# Shaping a minibinder for an RNA polymerase sigma factor

Our target is an RNA polymerase sigma factor from Planctomycetota, or possibly one domain of it: MITPLESEHQKVLLRNWARGNRESGEELLRQMLPGIYGLCYRILGRDADAQDAAQETFARMCAEIRKGTEIRDVRKWAATVAMNRSIDMKRVRGREVELEPELAPAAETADPLDRIDGENLRKWMEKLPERYRVVLHHHFYMDMKPQEIAEVMKLEAGTARVLLHRAIAALRKAAGQEKGTTEP

We start from this 72-residue minibinder: SEVARRYRRFRARPREVIRRARRRYPELFAGPIGNDPERLRAVIRVLLEIADDPAVRDQARKYLEIVDVLFD

A model of the two together, with the target as the first chain:
């Protein structure tokens, strides 16, 4: 599976969608959903909220396509919109929505790969600051290079590279703390 | 609504592949895997061998990359 070929395929799907091919639009949204949902989840921390933010992101994309707006880089565009919407939702919900103590992630039918590792990656990610979770998501799940991360997160490219390095180091520390100190 | 339905389908896809992997390689799944990176890599590579669905393969490759970065 080749990321550059996937990116070029997504450009073709977007172009065909803009020309009226609804099936191309549906396929593009299907391909983008895991990355966009995951980004929203890294910010919002709740399944229902992340679904709502992802839904609004794609609804905005549909509206822009109907208006004839040219979207140059659909991956960066969607990540920017999703991140901004999720931040706005978190701010509003932090003022209006009470914490729900019984909403444990372990009760969900989560990513089946988490079941192999017993939710360790999710637990380690939960210990990180939001900015670290977000930059790790852009890098590993959205296949973004530091320059692309910098554009989406509105950072200098050198700052994005340092942030990614720090986020990886923090994730390693969280993983190592669960293993203890005995490894030679 | 449409996004929610598509997302639920995406979340369900790897489950069959994992079930097949457990049946085919029960020794890999015997006992706790914990933070044993060699065993975890072996499990992920089996998932890559068995999975037909490109989305499941992509998810497994991303997880393998994370494991490699964490435990190099």

Let's walk across the site. The binder's first helix lies against target Pro34, Tyr37, Gln51 and Gln55. All three binder helices meet a hydrophobic patch around target Leu113 and Ile116, which has aspartates alongside it. The third helix continues over target Leu121, Trp124, Phe140 and Tyr141.

Every structure and outcome we discuss comes from a model, not from a measurement. Each change is to the binder, always starting from the best design so far.

## 1. Arg11 to Ala, Asn35 to Ser, Ala60 to Gln, Asp72 to Asn

Binder Arg11 and Asn35 hydrogen-bond to the target backbone, and Asn35 also rests against target Trp124 and Lys179. Ala60 grazes target Leu113, while Asp72 pairs with target Arg172.

With these changes in place, predicted engagement is far worse than for the starting design. No reliable pose emerges. Lost polar anchors may be responsible, but we cannot say which.

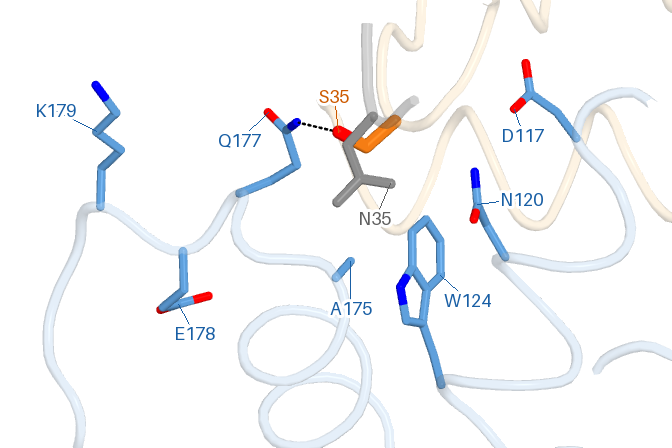
Asn35 to Ser, old side chain gray and new orange, with target residues including Trp124, Ala175 and Lys179 in blue. Throughout, dashed lines are the polar contacts of just the one model drawn; the text counts only contacts that most of the models share.

## 2. Tyr63 to Trp

In the binder's third helix, Tyr63 sits against target Leu113, Asp117 and Leu121.

The Trp variant is predicted to bind worse. Its placement is uncertain, though the larger ring may fit poorly here.

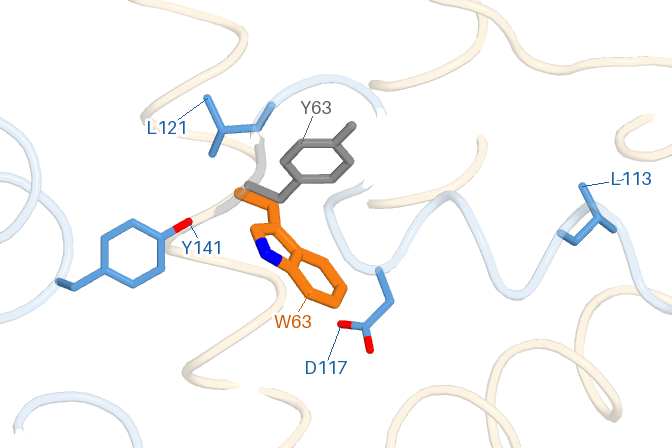
Tyr63 to Trp beside target Leu113, Asp117, Leu121 and Tyr141.

## 3. Arg6 to Gln, Tyr7 to Phe, Pro37 to Ala, Lys62 to Glu

Binder Arg6 brushes the target near Glu26, and Pro37 has no lasting contact. Tyr7 meets target Tyr37, while Lys62 lies against target Tyr141 and pairs with Asp143.

The predicted effect on binding is a large reduction, with no dependable pose. Glu62 could repel target Asp143, although that change is not isolated.

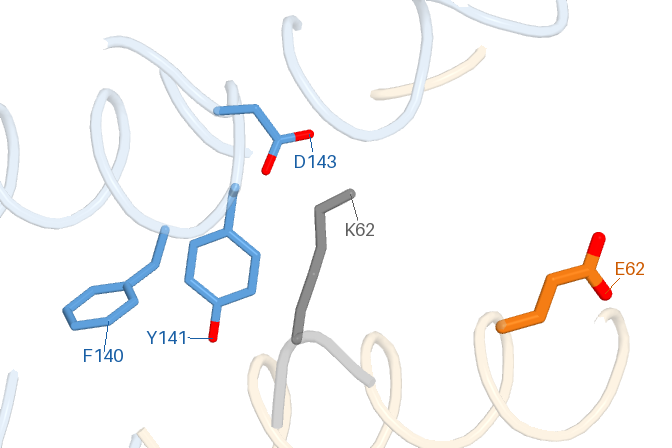
Lys62 to Glu, overlaid on the earlier pose, near target Phe140, Tyr141 and Asp143.

## 4. Phe10 to Tyr, Pro37 to Asp, Pro54 to Ile, Leu70 to Tyr

Binder Phe10 rests on target Pro34, and Leu70 nestles among target Trp124, Leu171 and Arg172. Neither binder proline makes steady contact.

With these four in place, the target is engaged far worse in the model, and the pose is unresolved. Tyr70 might crowd its niche, or replacing the prolines might alter the helices.

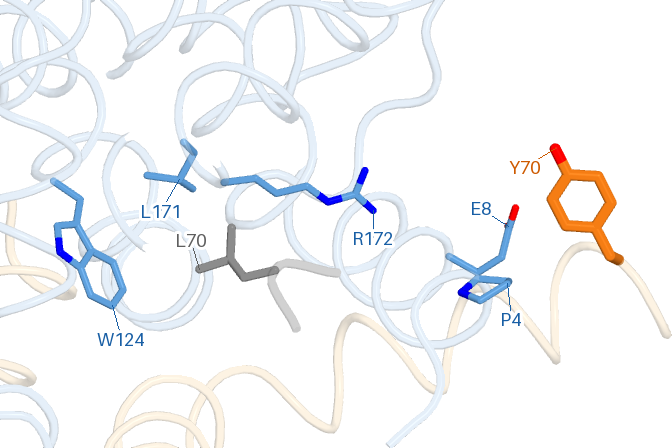
Leu70 to Tyr, overlaid on the earlier pose, near target Trp124, Leu171 and Arg172.

## 5. Ser1 to Ala, Ala4 to Met, Leu40 to Tyr, Asp58 to Asn

Binder Ser1 and Leu40 skim target Gln55 and Asp117, respectively. Ala4 meets target Gln51, and Asp58 sits near the similarly charged target Glu6.

This variant is expected to bind worse. Without trustworthy contacts, we can only suggest that added bulk outweighs any relief from repulsion.

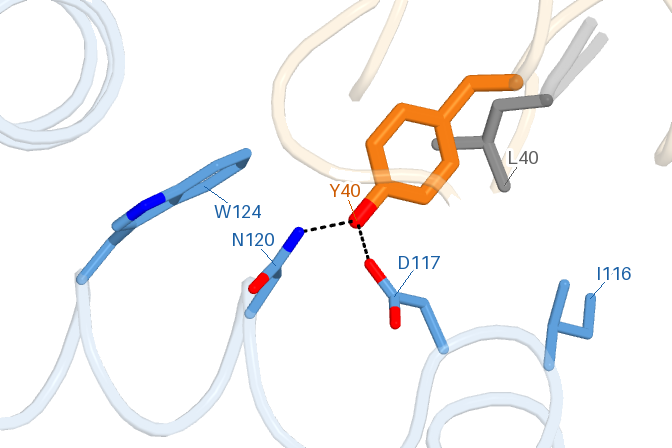
Leu40 to Tyr with target Ile116, Asp117, Asn120 and Trp124.

## 6. Ser1 to Gln, Ile66 to Thr, Val69 to Phe, Asp72 to Asn

Binder Ile66 contacts target Leu121, Phe140 and Tyr141, and Val69 contacts target Phe140, Ile168 and Arg172. Ser1 grazes target Gln55, and Asp72 pairs with target Arg172.

The computed effect is a large reduction in binding, and placement is unclear. Polar threonine and bulky phenylalanine may disrupt this hydrophobic cluster.

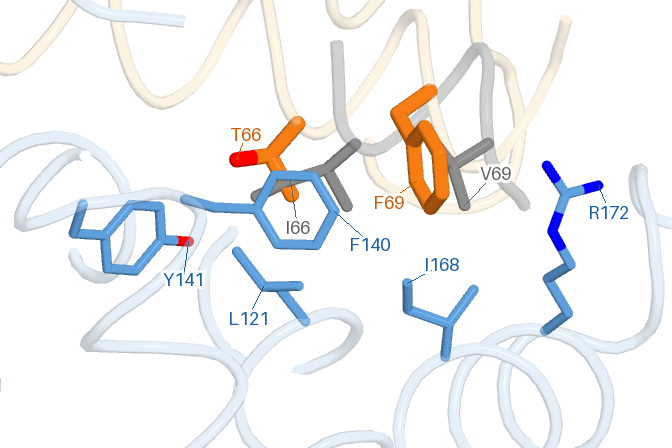
Val69 to Phe and Ile66 to Thr among target Leu121, Phe140, Tyr141, Ile168 and Arg172.

## 7. Ser1 to Tyr

At the binder's very tip, Ser1 only just reaches target Gln55.

With Tyr in place, predicted engagement is worse, and no pose is convincing. So slight an original contact does not explain the loss.

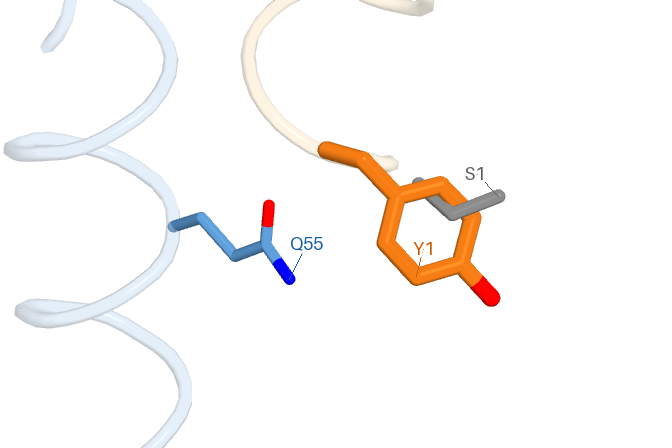
Ser1 to Tyr, overlaid on the earlier pose, beside target Gln55.

## 8. Val3 to Ala, Lys62 to Arg, Tyr63 to Leu, Ile66 to Leu

Binder Val3 touches target Gln55. The other three together cover a target surface including Leu113, Leu121, Phe140, Tyr141 and Asp143.

This variant is predicted to bind worse, without a settled pose. Charges are preserved, so side-chain shape may matter. We still carry the starting design forward.

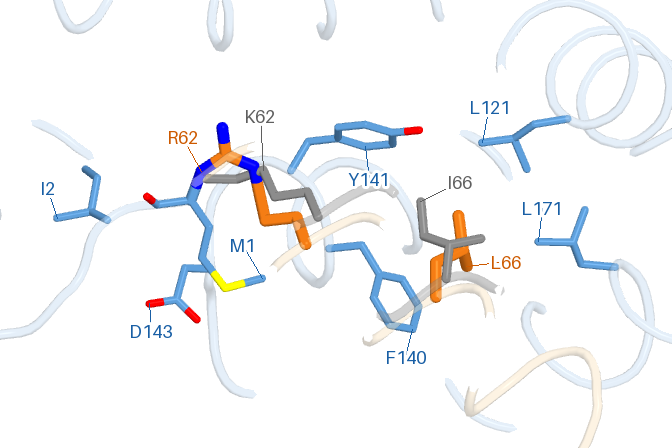
Lys62 to Arg and Ile66 to Leu near target Leu121, Phe140, Tyr141 and Asp143.

## 9. Val43 to Arg

Now to the binder's second helix, where Val43 leans on target Ile116.

The predicted effect on binding is a large improvement. Arg43 keeps that contact and hydrogen-bonds to the same residue's backbone. Arginine probably suits this spot because its stem can cover a hydrophobic side chain while its tip reaches a carbonyl.

Elsewhere, binder Tyr7 gains a bond to the backbone of target Thr109 and Phe10 reaches target Pro112, while Asn35 lets go of target Trp124 and Ala175. We keep Arg43.

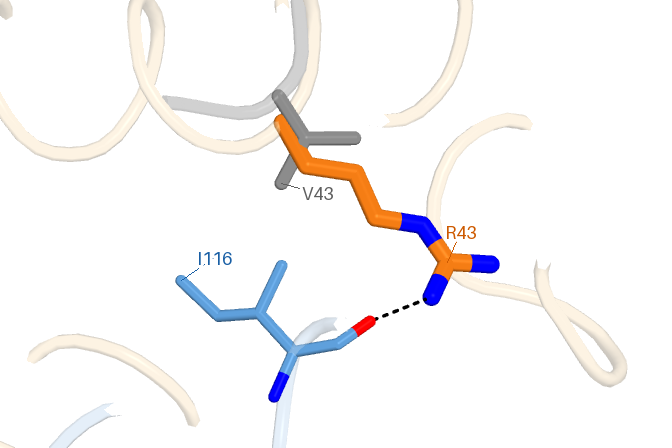
Val43 to Arg beside target Ile116.

## 10. Tyr7 to Arg

In the binder's first helix, Tyr7 lies against target Tyr37 and bonds to the backbone of target Thr109.

The Arg variant is predicted to bind far worse than the best design so far. It cannot be placed reliably, but a plausible reason is that flexible arginine cannot replace the ring and its hydroxyl.

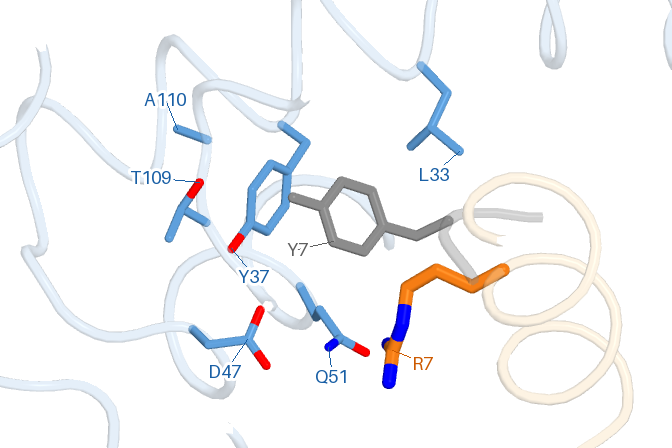
Tyr7 to Arg, overlaid on the earlier pose, near target Tyr37, Asp47, Gln51 and Thr109.

## 11. Glu2 to Pro, Phe10 to Tyr, Tyr63 to Lys, Glu65 to Asn

Binder Glu2 sits near target Glu26, Phe10 on target Pro34 and Pro112, and Glu65 on target Phe140. Tyr63 contacts target Leu113, Ile116 and Leu121 and hydrogen-bonds to Asp117.

With these changes in place, the target is engaged better in the model. Pro2 makes no steady contact, removing a possible repulsion. Tyr10 keeps both proline contacts, adds target Leu33 and bonds to the backbone of target Ala110. Lys63 forms salt bridges with target Asp111 and Asp114 while lying along Leu113 and Ile116. Asn65 only grazes target Phe140.

Better charge matching may help, but the credit belongs to the group. We keep all four.

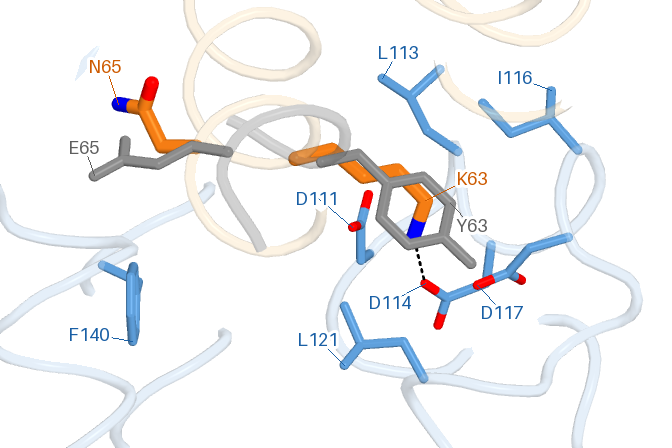
Tyr63 to Lys and Glu65 to Asn with target Asp111, Leu113, Asp114, Ile116 and Phe140.

## 12. Leu40 to Met

Leu40, in the binder's second helix, now rests on target Ile116 and Asp117.

The Met variant is expected to bind about as well. It trades target Ile116 for Trp124 while retaining Asp117, perhaps an even exchange. We stay with leucine.

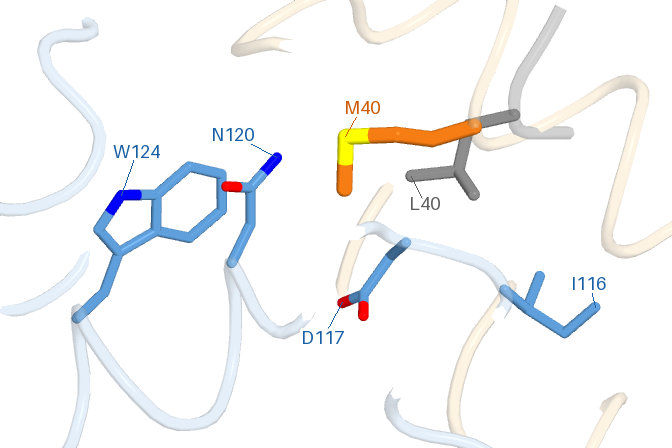
Leu40 to Met among target Ile116, Asp117, Asn120 and Trp124.

## 13. Ile33 to Pro

Ile33 reaches from a binder loop to target Asp117.

Judged against the best design so far, the predicted effect is a reduction in binding. Pro33 touches target Ile116, Asp117 and Gly118, but binder Arg11 loses its bond to the target backbone and Pro14 leaves target Leu113. A stiffer loop may shift the first helix, so Ile33 stays.

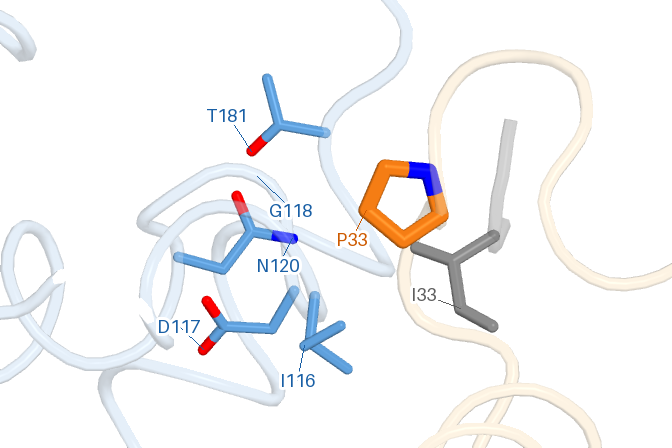
Ile33 to Pro near target Ile116, Asp117 and Gly118.

## 14. Arg6 to Ala

Back in the binder's first helix, Arg6 forms a salt bridge with target Glu26 and lies against Leu29.

With Ala in place, predicted engagement is better. Ala6 settles against target Arg30 and Leu33, and binder Tyr7 also reaches that leucine. A smaller side chain may let the helices sit closer, outweighing the loss of its own salt bridge and one between binder Asp53 and target Arg30. We keep Ala6.

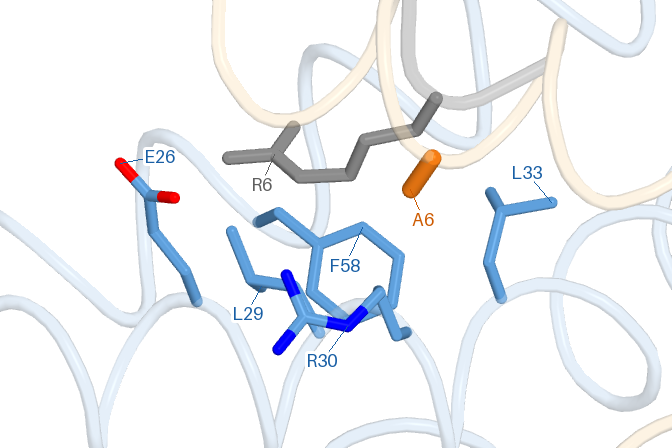
Arg6 to Ala with target Glu26, Leu29, Arg30 and Leu33.

## 15. Val3 to Phe, Ala6 to Arg, Asn35 to Asp, Lys63 to Leu

Binder Val3 touches target Gln55 and Phe58, Ala6 target Arg30 and Leu33, and Asn35 target Lys179. Lys63 now pairs with target Asp111, Asp114 and Asp117.

This variant is predicted to bind about as well. Phe3 adds target Leu33, Gln51 and Ala54, Arg6 regains target Glu26, and Asp35 stays on target Lys179. Leu63 retains only target Leu113. Broader packing at position 3 may offset losses elsewhere. We carry none of these forward.

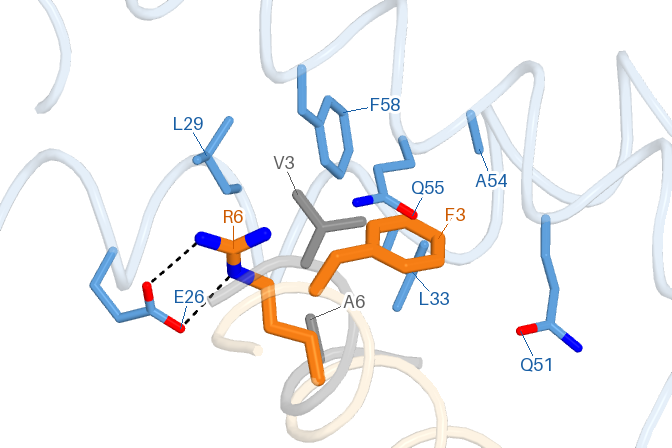
Val3 to Phe and Ala6 to Arg near target Glu26, Leu33, Gln51, Gln55 and Phe58.

## 16. Lys62 to Gln

Binder Lys62 rests on target Tyr141, bonds to its backbone and pairs with target Asp143.

The computed effect on binding is neutral. Gln62 loses the salt bridge, but keeps both interactions with target Tyr141 and adds Phe140. A positive charge therefore seems dispensable here, though we retain lysine.

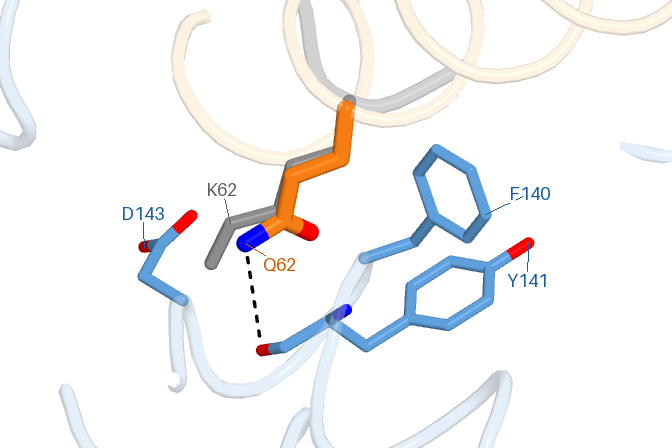
Lys62 to Gln beside target Phe140, Tyr141 and Asp143.

## What this target wants

The best overall is design 14, predicted to bind far better than the start. It carries Glu2 to Pro, Arg6 to Ala, Phe10 to Tyr, Val43 to Arg, Tyr63 to Lys and Glu65 to Asn.

Here is its sequence: SPVARAYRRYRARPREVIRRARRRYPELFAGPIGNDPERLRARIRVLLEIADDPAVRDQARKKLNIVDVLFD

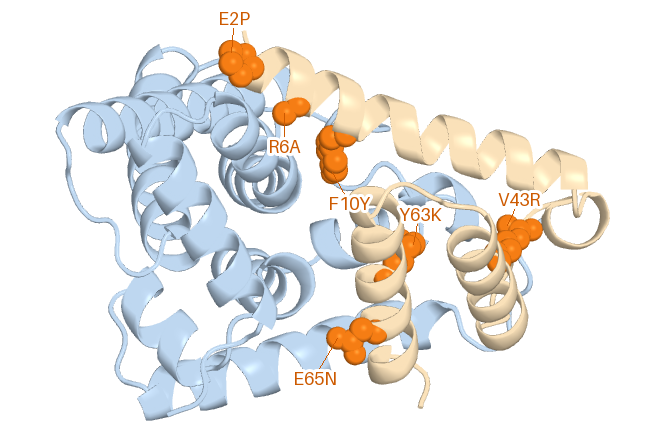
The final complex, target pale blue and binder pale orange, with side chains that differ from the start as orange spheres.

Around target Leu113 and Ile116, the predictions favor long side chains with positive tips. Binder Arg43 has the clearest support. Lys63 matches the nearby target aspartates, although its contribution is never isolated.

On the binder's first helix, they favor a small residue at 6 and tyrosine at 7, with Tyr10 supported only as part of a group. Binder Ile66, Val69, Leu70 and Phe71 supply hydrophobic packing around target Trp124 and Phe140. Position 40 accepts leucine or methionine, and position 62 lysine or glutamine.

The predictions argue against tyrosine at binder position 1, arginine at 7, proline at 33 and tryptophan at 63. More tentatively, since these come in groups, they discourage a negative charge at 62 and reshaping the hydrophobic residues at 66, 69 and 70.